# Fitting a minibinder to a thioredoxin-like domain

The starting design was a 69-residue minibinder with four helices. Its target was a spermatogenesis-associated protein 20-like TRX domain-containing protein from Aquificota. All structures and binding outcomes here were predicted by computation, and none was measured.

Target: MRSVVVFLLLVFSISYGDVKWYGLNDGFKKAQKEKKLVMIYIYSPKCHYCKEMDATTFKDKKVQDTINRYFVPIKVRKCSEDGMFVRAEYGYLGTPTFHFITPTGEKIKSIFGAWPKEDFLKILKYFYSGAYKTKPMTEYFMEEQ

Starting binder: MERKVTKKEVEIVRKYLEMQVKGKGILKASIDEEILKSMTDDDIVKFIYDPDILFDMLFDEIEEEVLKQ

The predicted pose of the binder on its target:
Amino acid sequence: MRSVVVFLLLVFSISYGDVKWYGLNDGFKKAQKEKKLVMIYIYSPKCHYCKEMDATTFKDKKVQDTINRYFVPIKVRKCSEDGMFVRAEYGYLGTPTFHFITPTGEKIKSIFGAWPKEDFLKILKYFYSGAYKTKPMTEYFMEEQ
Amino acid sequence: MERKVTKKEVEIVRKYLEMQVKGKGILKASIDEEILKSMTDDDIVKFIYDPDILFDMLFDEIEEEVLKQ
Repeated sequence: MRSVVVFLLLVFSISYGDVKWYGLNDGFKKAQKEKKLVMIYIYSPKCHYCKEMDATTFKDKKVQDTINRYFVPIKVRKCSEDGMFVRAEYGYLGTPTFHFITPTGEKIKSIFGAWPKEDFLKILKYFYSGAYKTKPMTEYFMEEQ
Repeated sequence: MERKVTKKEVEIVRKYLEMQVKGKGILKASIDEEILKSMTDDDIVKFIYDPDILFDMLFDEIEEEVLKQ
């Protein structure tokens, strides 16, 4: 009977799986190699909505697992060197901003603002399911309600 | 790109983004005021089309908030 307890403890010691943020160049190399979509997250340390999303949505286990499984997530601070490149290449008006991008660097669509976990999961599914190829996001959201 | 953005819609969206800079909008976003000041009407049109879920779903609410000013 004592051996069963040791086995169960090993199963439940799985590490917490934070979002695996990549740098800009390494992230695009990984996305191209693995043929995964890129999600660029543009943030600022002074942005209250970014802090809120970092503390809530990006701490949700299902959000973390979905991002890490289906995307190459890249975190970029606005006005950094990488931030100036992203502004020139893909644009941003403020923070948070998300760019969903093909493995070859073509922008699919941008998402503006902070989102709670339930809505952000729908946004992620719109991209990783391939629905973006056949329907507008507004239609997809109505069908998922 | 499917629907035509009117000049009135550009003006409404620009005014709303200015309200958002002042913390009076419904968006959970920090707007970079210097970027907004540099945006042409064509830049506003591109912004409307790119994150279109905000404007297709929320445009009546955005317009209503602008008209309260």

The binder laid a loop, L27 to D32, along the target, making backbone hydrogen bonds to target A114, T95 and L93. Its nonpolar side chains gathered around target L93 and F112, while I53 in its fourth helix met target M137, T138 and F141. Binder K28, D32, D50 and D52 formed salt bridges with target E52, K78, K107 and K109, respectively.

Each round applied swaps to the best binder so far, the incumbent, which was replaced only when outranked.

## Round 1

A29M+F47Y+I53V ranked lower than the starting design. Methionine reached target G94, T95 and G113, but the shorter valine lost target T138 and F141, and binder I31 left target F112. Tyrosine kept phenylalanine's partners. The new loop contacts apparently did not offset the losses.

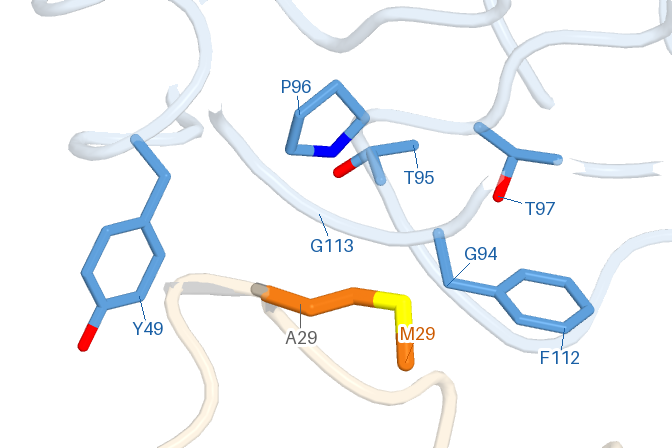
A29M near target G94, T95 and F112, with the old side chain gray, the new orange and target residues blue. Throughout, dashed lines are the polar contacts of just the one model drawn; the text follows the consensus of the predictions, so the two can differ.

## Round 2

K8E+S30I+P51N brought a large predicted loss. Binder S30 had bonded to the backbone of target T95, P51 had grazed target S110 and F112, and K8 had lacked a steady partner. The variant could not be placed reliably, leaving the cause unknown.

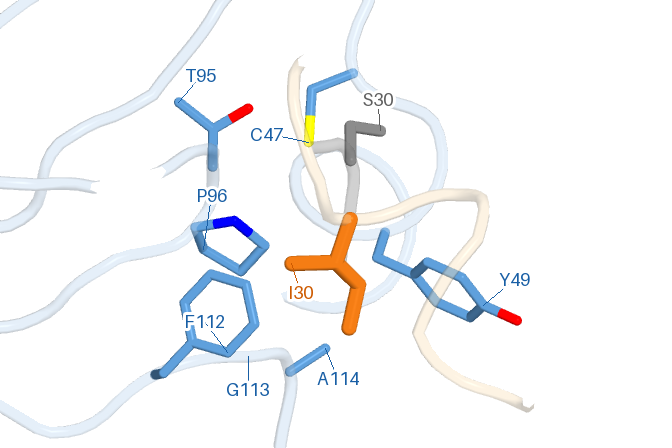
S30I beside target C47, Y49 and T95.

## Round 3

The calculation strongly disfavored L27F+S30P+I35Q. No dependable binding arrangement emerged. Proline lacks an amide hydrogen and may have disrupted backbone pairing with target T95, while glutamine put a polar group where isoleucine had rested on target R87, Y92 and L93.

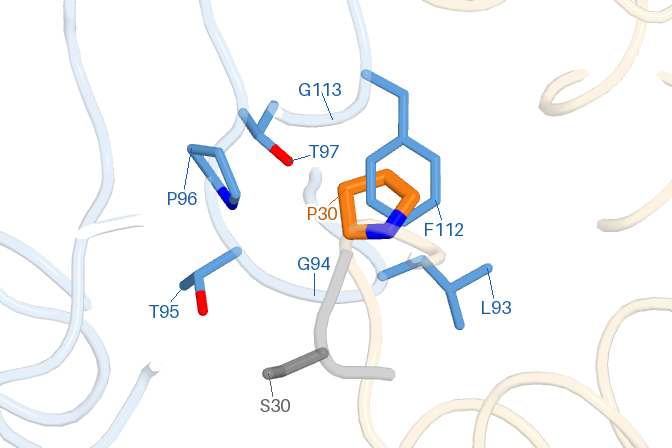
S30P, overlaid on the earlier design's pose, near target G94, T95 and P96.

## Round 4

K28H+L36K+D52Q ranked lower. The swaps removed the charges that had paired with target E52 and K109 and added one near target L93. With the variant's placement uncertain, none could be singled out.

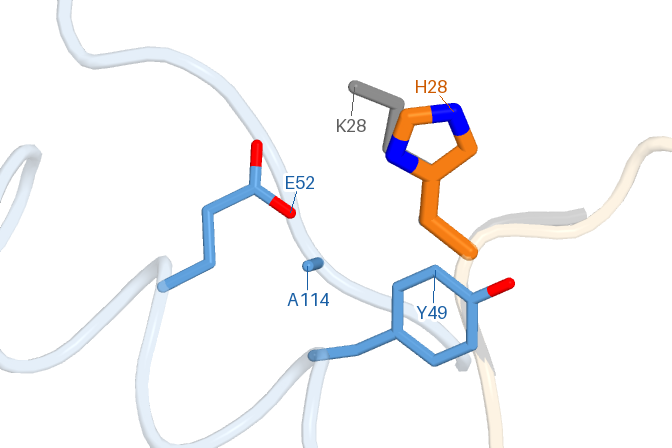
K28H with target Y49, E52 and A114.

## Round 5

I31V+P51N+I53L gave a predicted gain and became the incumbent. Asparagine offered a hydrogen bond to the backbone of target F112, which proline's side chain could not. Leucine exchanged target T138 for the aromatic W115, binder D56 bonded to target T138, and valine retained target L93 and F112. Together these plausibly outweighed binder D50's lost bonds to target S110.

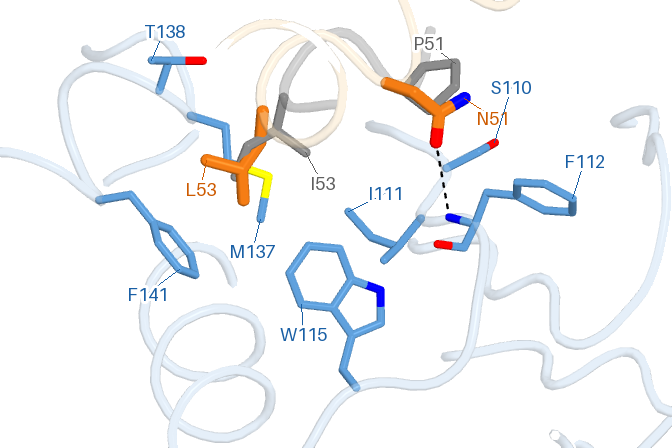
I53L and P51N among target F112, W115, M137 and F141.

## Round 6

I26S+S30I+V45A ranked higher and was carried forward. Isoleucine kept the backbone bond to target T95 and added nonpolar contact with target C47 and Y49. Binder D50 also gained a backbone bond to target S110. Positions 26 and 45 had no steady target partners, making S30I the likeliest contributor, though it was not isolated.

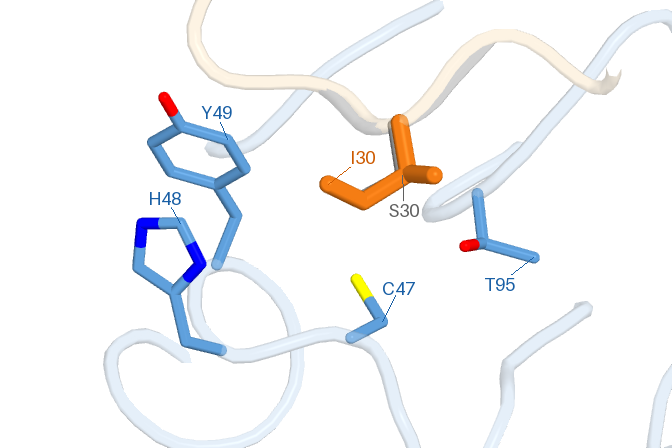
S30I with target C47, H48, Y49 and T95.

## Round 7

L27M+L36I+D50N ranked far lower. The first two swaps kept their partners, but neutral asparagine lost both the salt bridge to target K107 and the backbone bond to target S110. Binder N51, L54 and D56 also shed contacts, suggesting that this whole stretch had loosened.

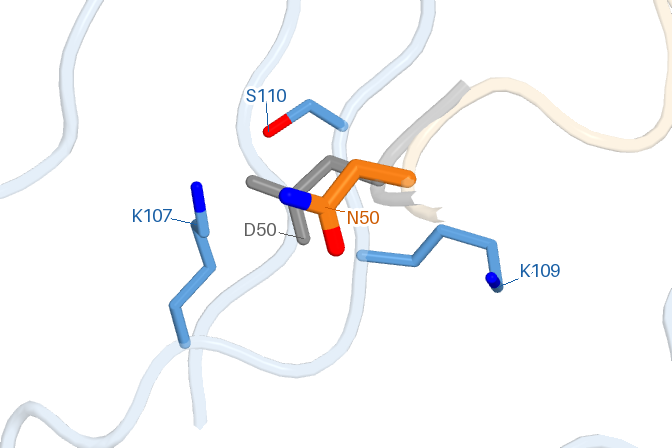
D50N near target K107, K109 and S110.

## Round 8

M1A+K28D+D52L was disfavored by the calculation. Alanine lost target P136, and leucine gave up the salt bridge to target K109. Aspartate preserved the contacts of position 28 but placed a negative charge near target E52, a possible source of repulsion.

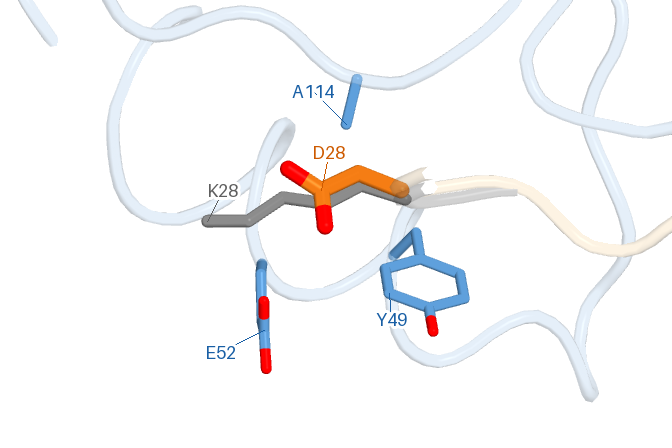
K28D beside target Y49, E52 and A114.

## Round 9

A predicted loss followed L27G+I30R+N51Y. Glycine traded packing against target F112 for a backbone bond to target Y49, and tyrosine traded the bond to target F112 for broader packing. Arginine kept isoleucine's partners. Binder D32 also lost its salt bridge to target K78, so the loop may have shifted.

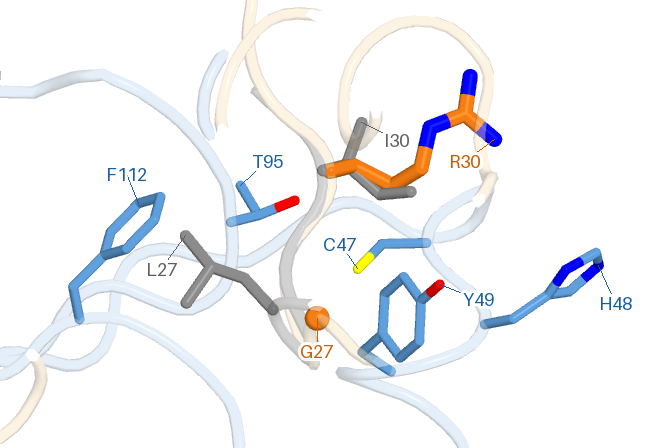
I30R and L27G with target C47, Y49 and F112.

## Round 10

V31I+I35A+N51D ranked below the incumbent. Isoleucine kept valine's partners, but alanine no longer reached target R87. Aspartate held the bond to target F112 while leaving target S110. Thinner packing and the loss of binder D32's salt bridge may have been responsible.

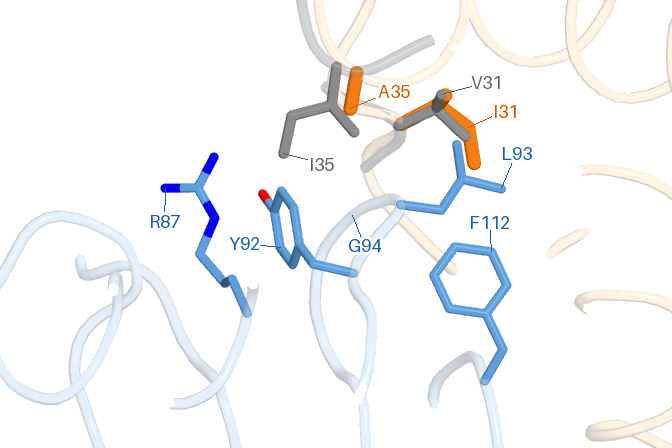
V31I and I35A near target R87, Y92, L93 and F112.

## Round 11

The calculation disfavored I30W+Y49Q+L54F. Tryptophan kept the backbone bond but lost target C47 and Y49, and phenylalanine lost target F112. Glutamine preserved the backbone bond to target K109. The two bulkier side chains thus made fewer contacts, perhaps because neither ring fitted.

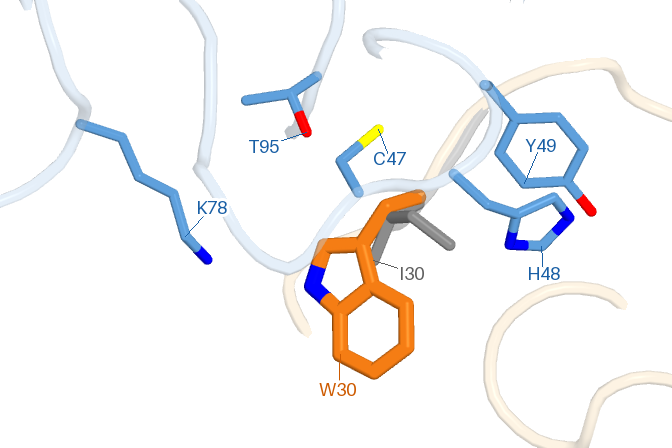
I30W with target C47, Y49 and T95.

## Round 12

M1F+K28V+M39F produced a predicted loss. Positions 28 and 39 kept their partners, while position 1 lost target P136. Elsewhere, binder D50 exchanged its backbone bond to target S110 for one to target K109, and binder L53 left target I123. These scattered changes gave no clear explanation.

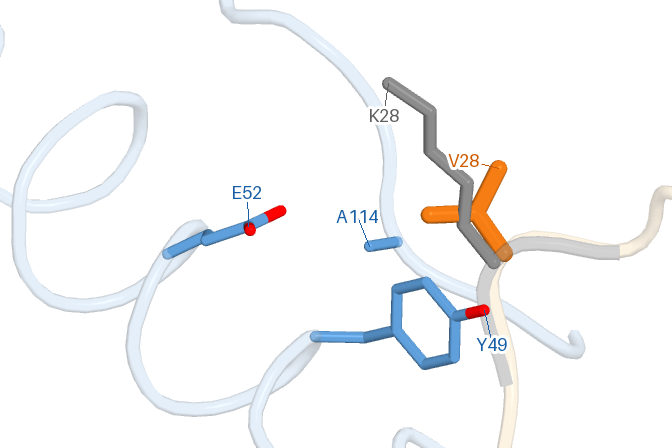
K28V near target Y49, E52 and A114.

## Round 13

Y49K+D52R+M57L was favored by the calculation and became the incumbent. Leucine kept target F141 and exchanged target M142 for W115, plausibly a snugger nonpolar fit. Binder positions 49 and 52 gave up their bonds to target K109, but binder E2 formed a salt bridge with it, which may have compensated.

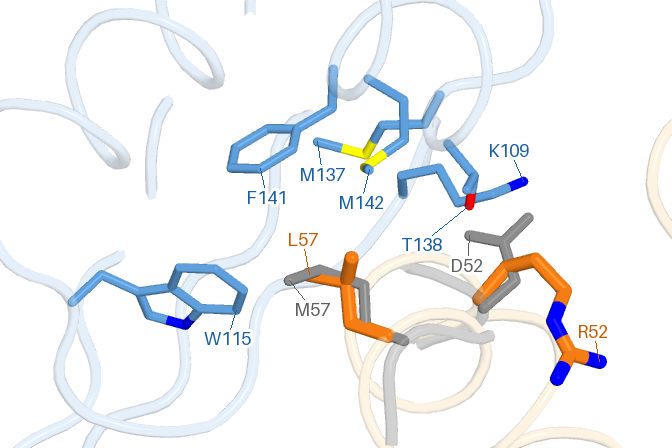
M57L and D52R among target K109, W115, F141 and M142.

## Round 14

I30Y+I35Y+D50Y left the ranking essentially unchanged, and the incumbent stayed. Binder Y30 lost target C47 and Y49, while binder Y35 kept its partners. Binder Y50 replaced the salt bridge with packing against target K107 and I108 and retained the backbone bond to target S110. Gains and losses may have cancelled.

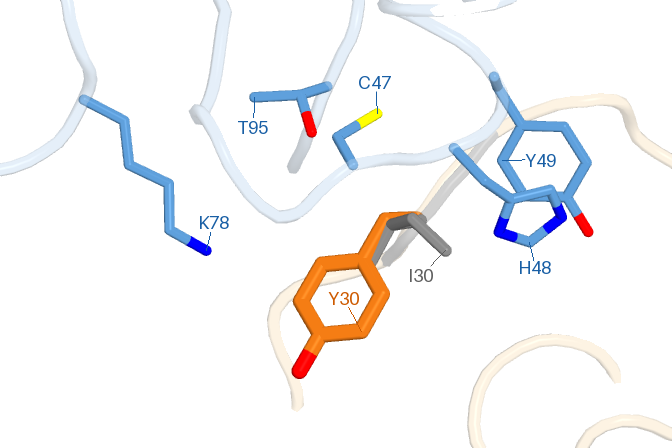
I30Y beside target C47, Y49 and T95.

## Round 15

A29F+L53I+L54V ranked far lower. Phenylalanine spread across target L93, G94, T95 and G113, while binder V31 lost target F112, suggesting crowding. Isoleucine, branched closer to the backbone than leucine, lost target W115, I123 and M137. Position 54 kept its partners, but the salt bridges to target K107 and K109 disappeared.

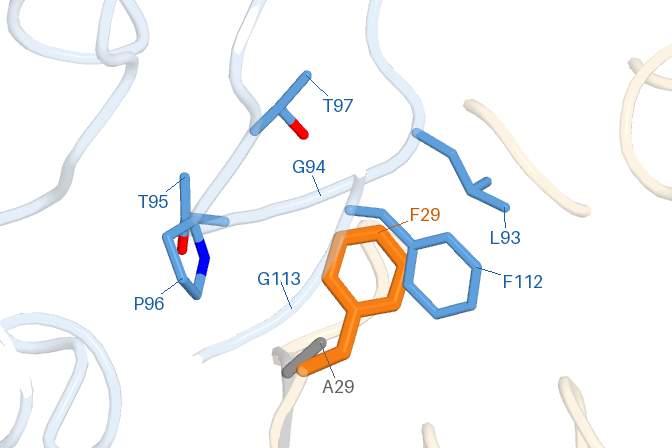
A29F among target L93, G94, T95, F112 and G113.

## Round 16

A large predicted loss came with A29V+I30H+L53I. Histidine added a bond to the backbone of target H48, but binder L27 and V31 both left target F112. Isoleucine again lost target W115, I123 and M137. Crowding at 29 and poorer reach at 53 were both plausible causes.

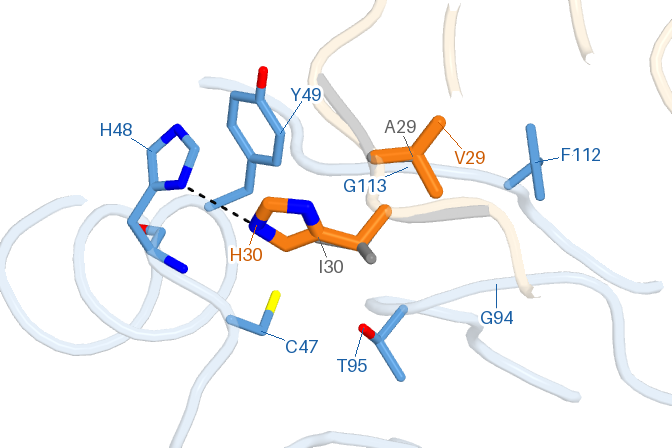
I30H and A29V with target H48, Y49, T95 and F112.

## Round 17

I30H+L58M+I62V was strongly disfavored. Histidine kept isoleucine's contacts and again bonded to target H48, while positions 58 and 62 had no steady target partners. Binder D50 and N51 lost contacts with target S110, and binder L53 left target T138. The contacts did not readily explain so large a drop.

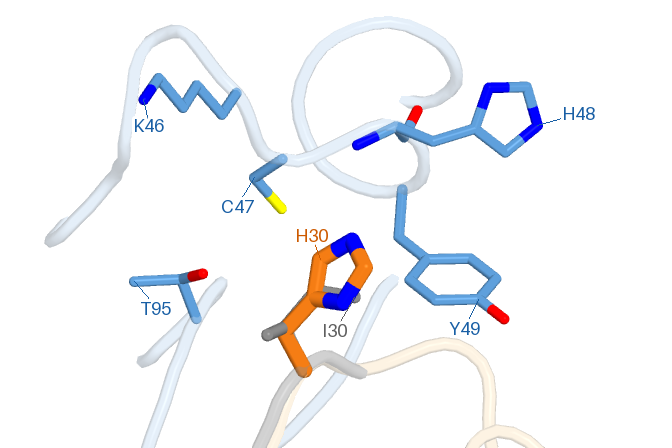
I30H near target C47, H48 and Y49.

## The final design

The round 13 design was the best overall, ranking far higher than the start, with a confidently predicted interface. It carried I26S+S30I+I31V+V45A+Y49K+P51N+D52R+I53L+M57L.

Final binder: MERKVTKKEVEIVRKYLEMQVKGKGSLKAIVDEEILKSMTDDDIAKFIKDNRLLFDLLFDEIEEEVLKQ

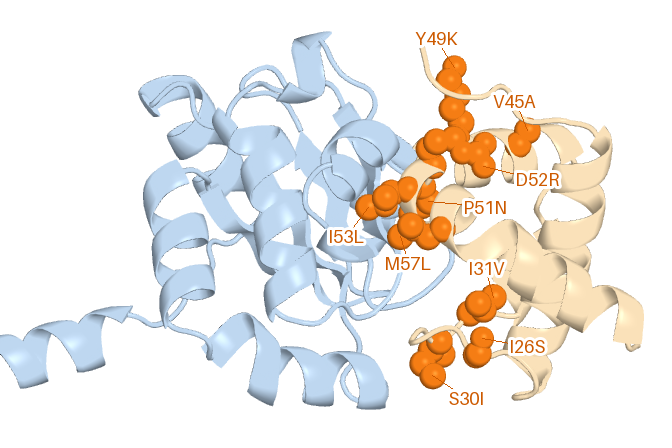
The final complex, with the target pale blue, the binder pale orange and side chains changed from the start as orange spheres.

## What this target wants from a binder

The predictions favored a binder loop whose backbone paired with target A114, T95 and L93, with nonpolar side chains at binder 27, 31, 35 and 47 covering target L93 and F112. Alanine suited position 29, and isoleucine at 30 covered target C47 and Y49. In the fourth helix, leucines at 53, 54 and 57 were favored against the aromatic surface of target F112, W115 and F141.

The favored polar contacts were binder D32 with target K78, binder N51 with the backbone of target F112, and binder D50 with target K107 and S110. Tyrosine at 50 appeared tolerable, and the acid at 52 appeared dispensable when binder E2 paired with target K109.

The calculation disfavored designs with larger residues at 29, valine or isoleucine at 53, asparagine at 50, proline, histidine, arginine or tryptophan at 30, alanine or glutamine at 35, or any tested replacement of binder K28. Because swaps always came in groups, each of these preferences remains an inference.